Substitutions in a minibinder against sigma 54 modulation protein

The target is the bacterial sigma 54 modulation protein / S30EA ribosomal protein.

Target sequence: MQIQVSTDNHIKGSDEFFQKVSAEVERGLSRFAEQITRVEVHLSDVNGPKGGGDDKRCLLEARLAGRQPIAVTHEAATVDEAIVEACEKMERSIESLLGRLDPKGQTSFGGDQVI

Starting binder sequence: GPEEAEDDARFEGLRMYFDMRRMIEEGSLSVRAGRRYKRRIKELLREFAHIAILRRALRLVNRFLRNQ

A model of the two together, with the target as the first chain:
């Protein structure tokens, strides 16, 4: 899969930082490497109230071979937490999509196949 | 520099977390390897207690070891 990383003006990114983000997003989504052709990652610092402290946003958009893209977002106090949670949201979305497309993947109870 | 060391720890934490998660899913993480991950995570937390992914990785490996 190809991964492109971008940030807003509020997150300073070096080439090394972008390479590290790309490596870890690829690692976090590797279970679906055969289905994903491209991932776009956008990291931003959302200037919100300090009460919650969840001001880092990770947006992921995954292009799947022969399907419409899936996009997820997550906001957290830190960039690393935003990345990991967004990757896990993306995985759940891809799992749900692929489960609905399996002709034998009916709902689990009463069938021979369990999810 | 110190900023670079903190970033290195943050990305090592992400890598350990994702690698452990994959190995647990595959059934390929051994108890010995899990204890090695836990030791490294705790070592990093002594210097960088504020890094959230390290705490998340510690919770994951503790849960794994408890279930063995």

All structures and outcomes here are computed rather than measured, and real binding may differ.

1. Q: What do F18→S and D19→Y, both in the binder's first helix, do to its predicted affinity for the target? A: They lower it sharply. Binder F18 lies against target E24, R27, G28, V84 and C87, while binder D19 forms a salt bridge with R27. With the ring and the charge both gone, the variant cannot be placed reliably, and neither substitution can be blamed alone. The starting design remains the template, the best design so far, on which each step builds.

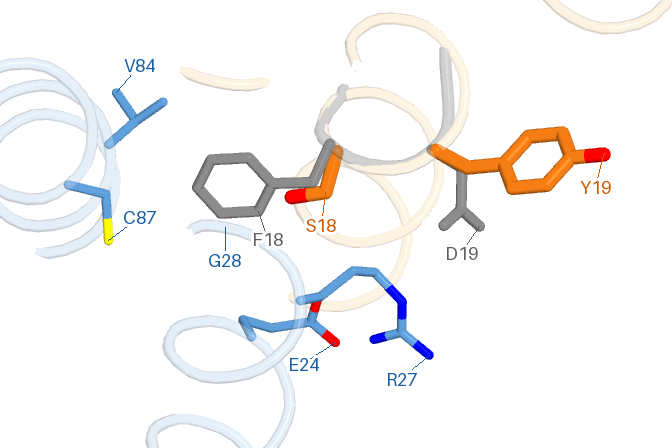
F18→S and D19→Y laid onto the earlier pose near target E24, R27, G28, V84 and C87, with old side chains gray, new ones orange and target residues blue. Dashes in these pictures mark polar contacts in a single prediction; the description keeps to bonds found in a majority of the models.

2. Q: Say R21→E goes into the binder's first helix. Gain, loss, or no real change in binding? A: A predicted loss. Binder R21 forms salt bridges with target E88 and E91 and a hydrogen bond to the backbone of G28. Glutamate gives these up and sets a negative charge beside the same acids, probably turning attraction into repulsion. The template keeps R21.

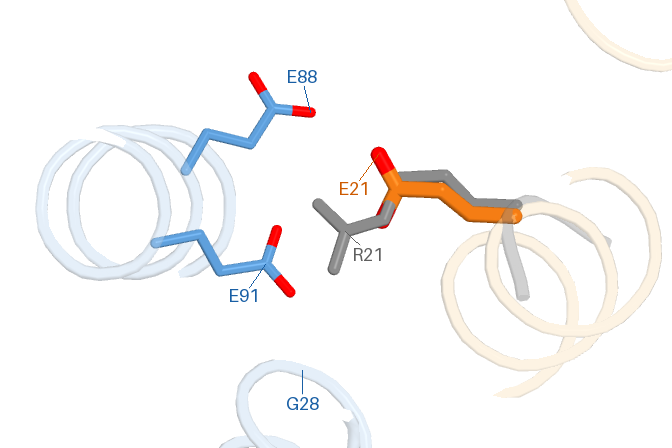
R21→E beside target G28, E88 and E91.

3. Q: What does R10→Y, early in the first helix, do to binding? A: It greatly weakens predicted binding and is dropped. Binder R10 rests against target D80 and pairs with its charge. Tyrosine is neutral and cannot make that salt bridge, a plausible cause, although no dependable complex emerges to show where the ring would sit.

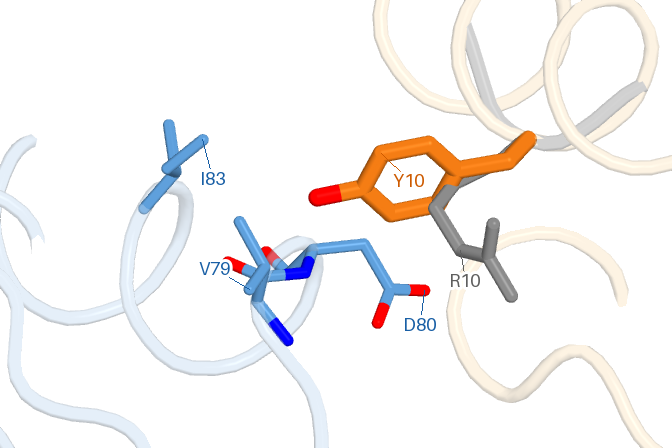
R10→Y with target V79, D80 and I83.

4. Q: Is the variant with R21→Y and R22→S in the first helix predicted to strengthen or weaken binding? A: Predicted to weaken it severely, so the template stands. Binder R21 pairs with target E88 and E91, whereas binder R22 only grazes target S30. That makes position 21 the likelier culprit, but the substitutions come together and the variant's position on the target is uncertain.

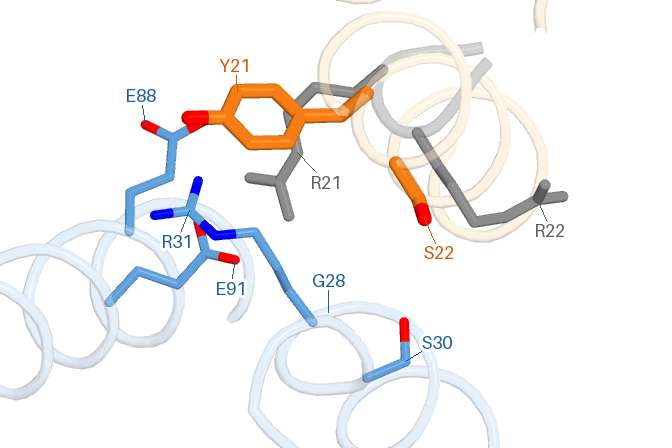
R21→Y and R22→S near target G28, S30, R31, E88 and E91.

5. Q: What does F18→S, combined with R56→M in the third helix, do to the binder's affinity? A: Computed affinity falls steeply, and neither is kept. Serine removes the ring that spans target E24, R27, G28, V84 and C87. Binder R56 leans on target V84 and forms salt bridges with E85 and E88, which uncharged methionine cannot reproduce. Either loss could explain why no convincing bound arrangement appears.

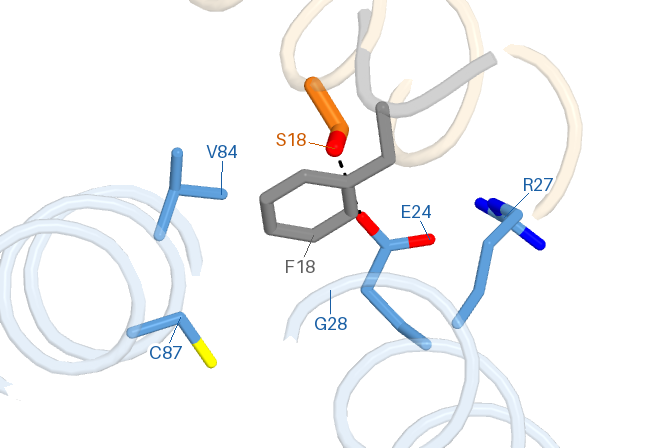
F18→S among target E24, R27, G28, V84 and C87.

6. Q: Suppose the binder carries R21→L. Gain, loss, or no real change? A: A loss in modelled binding, so arginine stays. Leucine finds no lasting partner where arginine reaches target G28, E88 and E91, and binder Y17 stops packing against E88. Since a neutral residue also does worse here, repulsion is probably only part of the story in step 2: the positive charge itself seems useful.

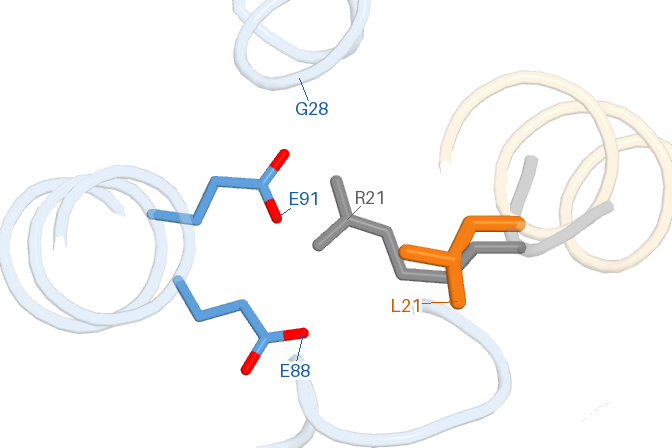
R21→L with target G28, E88 and E91.

7. Q: What does F18→Y alone do to binding? A: It is expected to weaken binding greatly and is set aside. Tyrosine adds only a hydroxyl, yet the binder no longer settles into a trustworthy placement. Binder F18 sits across two target helices, by G28 on one and V84 and C87 on the other. Glycine's lack of a side chain may leave a hollow that fits phenylalanine but has little tolerance for a polar tip.

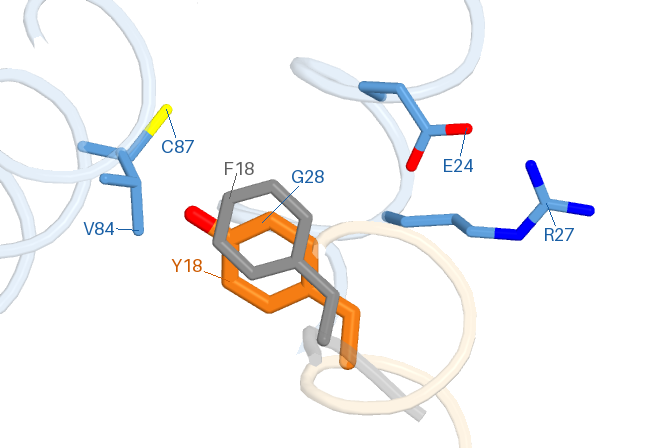
F18→Y near target E24, R27, G28, V84 and C87.

8. Q: Is Y17→W, in the first helix, predicted to strengthen or weaken binding? A: Predicted to weaken it by a wide margin. Binder Y17 touches target V84 and E88 and hydrogen bonds to the latter. Tryptophan retains only the V84 contact, the binder shifts, and binder E25 no longer packs against target R31. The larger ring, which lacks the hydroxyl, probably fits poorly. The template keeps Y17.

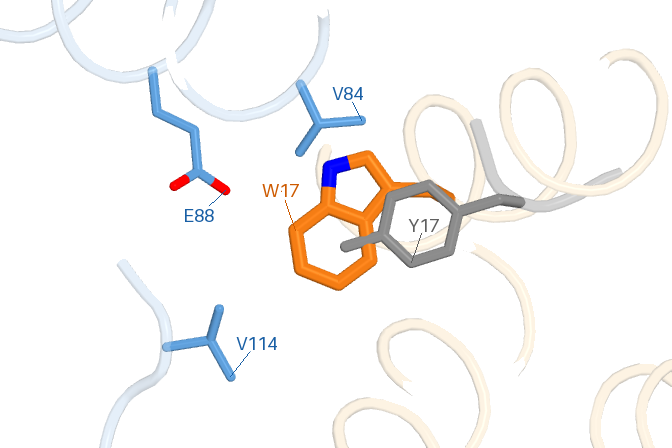
Y17→W with target V84, E88 and V114.

9. Q: What does D7→E, near the start of the first helix, do to the binder's affinity? A: It raises predicted affinity, and this variant becomes the template. Binder D7 has no consistent contact, while the longer glutamate just reaches target F17 and K20, perhaps helped by the lysine's opposite charge. Elsewhere, binder L14 gains packing against target I83, and binder Y17 loses its packing against target E88. Such light changes explain the gain only in part.

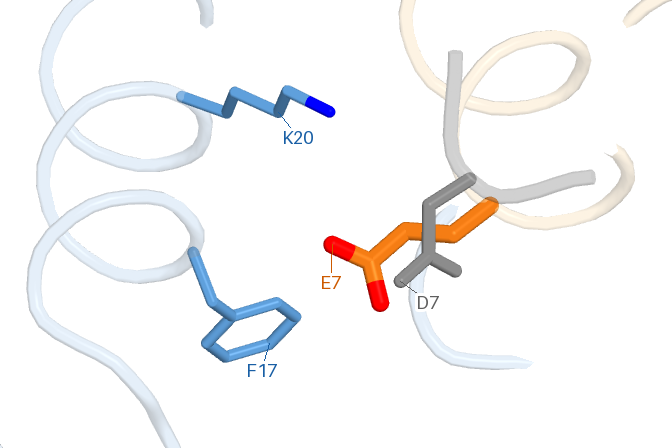
D7→E beside target F17 and K20.

10. Q: Say L14→A and F18→Y both enter the new template's first helix. Gain, loss, or no real change? A: A large predicted loss, and both are discarded. Binder L14 nestles against target E24, D80 and I83, a space alanine is probably too small to fill. The variant has no reliable bound structure, however, and F18→Y is already very damaging in step 7, so the cost of alanine is unknown.

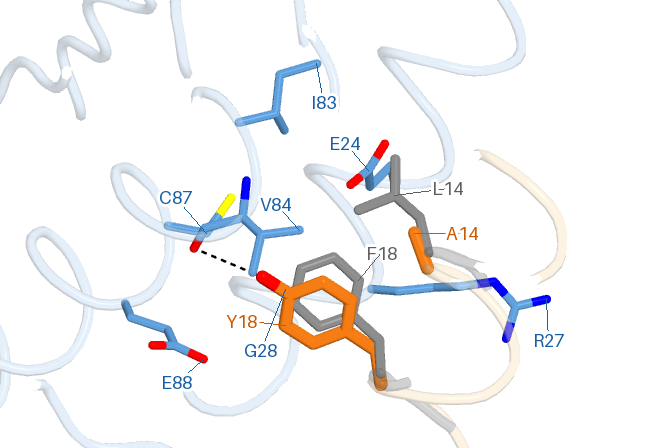
L14→A and F18→Y among target E24, R27, G28, I83, V84, C87 and E88.

11. Q: What do E7→I and F18→E together do to binding? A: They weaken computed binding drastically, leaving the template as it is. Binder E7 only brushes target F17 and K20, while F18→E would put a charge against target V84 and C87 and near the acidic E24. The latter looks more harmful, but it is not tested alone, and the modelled complex is too uncertain to read.

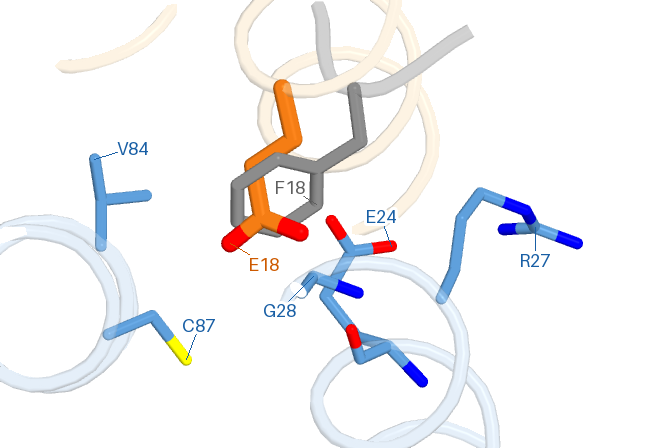
F18→E with target E24, R27, G28, V84 and C87.

12. Q: Is F18→M, paired with H50→E in a binder loop, predicted to strengthen or weaken binding? A: Predicted to weaken it greatly, so neither carries forward. Methionine keeps phenylalanine's contacts with target G28, V84 and C87 but misses E24 and R27, and the backbone hydrogen bond from binder R15 to target E24 disappears. Binder position 50 stays clear of the target in both forms. This suggests, without isolating the cause, that position 18 needs a broad ring as well as hydrophobicity.

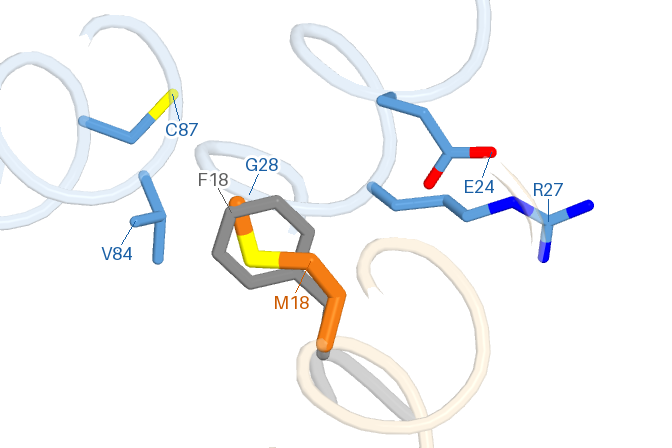
F18→M near target E24, R27, G28, V84 and C87.

13. Q: What does F18→Y alone do to affinity now that the template carries E7? A: It again lowers predicted affinity sharply, and F18 stays. This time the complex can be interpreted: tyrosine still meets target E24, R27, G28 and V84 but loses C87. Binder L14 also parts from target I83, and binder R21 loses its salt bridge to target E88. The hydroxyl may keep the ring from seating fully, disturbing its neighbours along the helix.

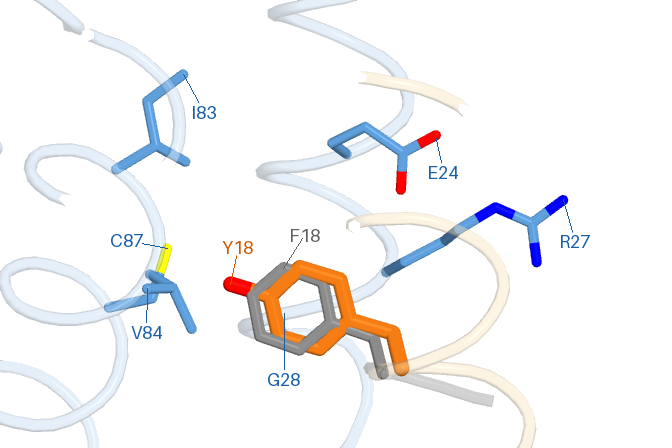
F18→Y beside target E24, R27, G28, I83, V84 and C87.

14. Q: Suppose the first helix takes R15→S and E25→R. Gain, loss, or no real change? A: A predicted gain, and both join the template. Binder S15 keeps the backbone hydrogen bond to target E24 but gives up arginine's packing against target R27, possibly easing repulsion between positive charges. Binder R25 lies against target R31, which E25 only skims in the preceding template, though this brings like charges together. The contacts give no clear explanation, and neither substitution can take sole credit.

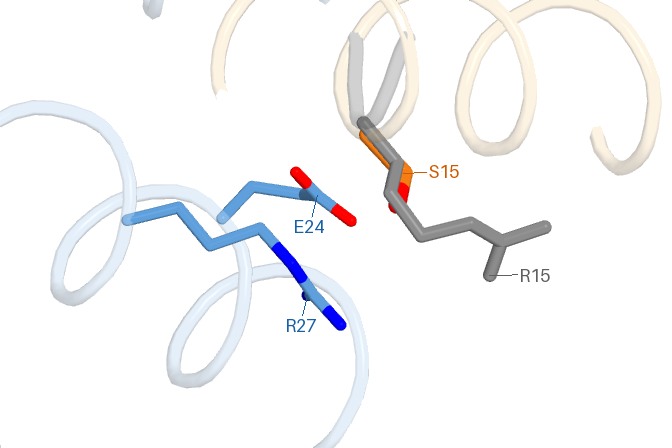
R15→S with target E24 and R27.

15. Q: What does A52→K, in the third helix, do to binding? A: It strengthens modelled binding and is carried forward. Like alanine, lysine touches target E81, and its charge probably suits this acidic surface even without a salt bridge of its own. The benefit may also be indirect: binder R10 adds a hydrogen bond to target T78 and a salt bridge to E81, and binder S15 adds a hydrogen bond to target R27. Binder R21 meanwhile loses its bond to the backbone of target G28.

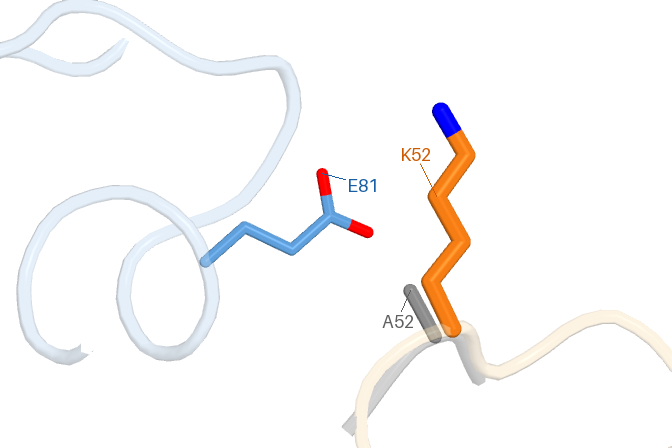
A52→K beside target E81.

16. Q: Is the R21→K variant predicted to strengthen or weaken binding? A: Neither; predicted binding stays about the same, and the template retains R21. Lysine preserves the salt bridges to target E88 and E91, while binder Y17 and R56 gain packing against target E88 and V84, respectively. Set beside glutamate and leucine, this suggests that position 21 needs a long, positive side chain, and that either basic residue serves.

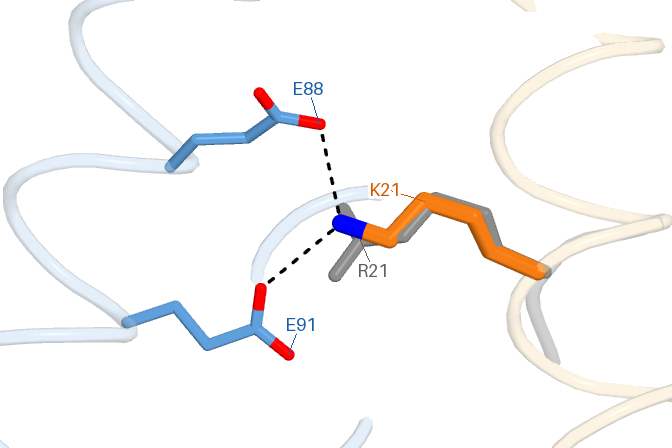
R21→K with target E88 and E91.

The best design overall is the template from step 15. It carries D7→E, R15→S, E25→R and A52→K, has a confidently modelled interface, and is predicted to bind far better than the starting design.

Final binder sequence: GPEEAEEDARFEGLSMYFDMRRMIREGSLSVRAGRRYKRRIKELLREFAHIKILRRALRLVNRFLRNQ

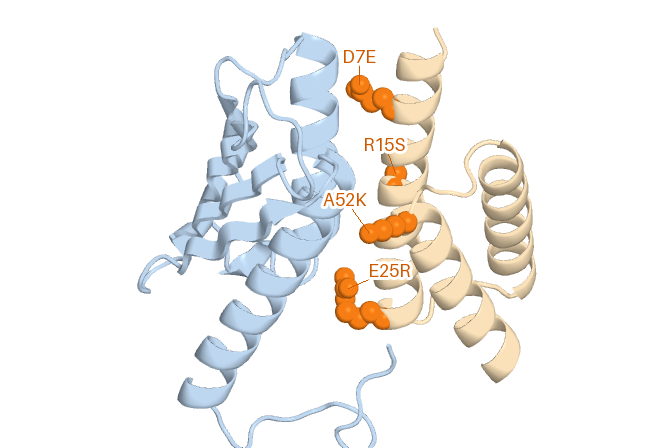
The whole final complex, with the target pale blue, the binder pale orange and the side chains that differ from the start as orange spheres.

Against this target, the predictions favor a helix that lays a hydrophobic stripe across two target helices. Binder F18 is central, covering target G28, V84 and C87 along with E24 and R27, and every variant that replaces it fares far worse. Binder L14 extends the stripe over target I83 and V84, and binder F11 over target F17 and V21, although L14 is never varied alone and F11 is untested. At binder position 17, tyrosine is preferred to tryptophan, touching target V84 while hydrogen bonding to E88.

Around that stripe, the predictions favor positive side chains facing the target's acids: binder R10 at target D80 and E81, arginine or lysine at position 21 by target E88 and E91, and binder K52 by target E81. Binder R56 fits the same pattern at target E85 and E88, though its share is not isolated. On the other flank, binder D8 and D19 pair with target K20 and R27, and glutamate does better than aspartate at binder position 7. Binder S15 and R25 are supported only as a pair.

The changes to avoid, by these predictions, are replacing binder F18, even with tyrosine, enlarging Y17 to tryptophan, and removing the positive charge at binder position 10 or 21.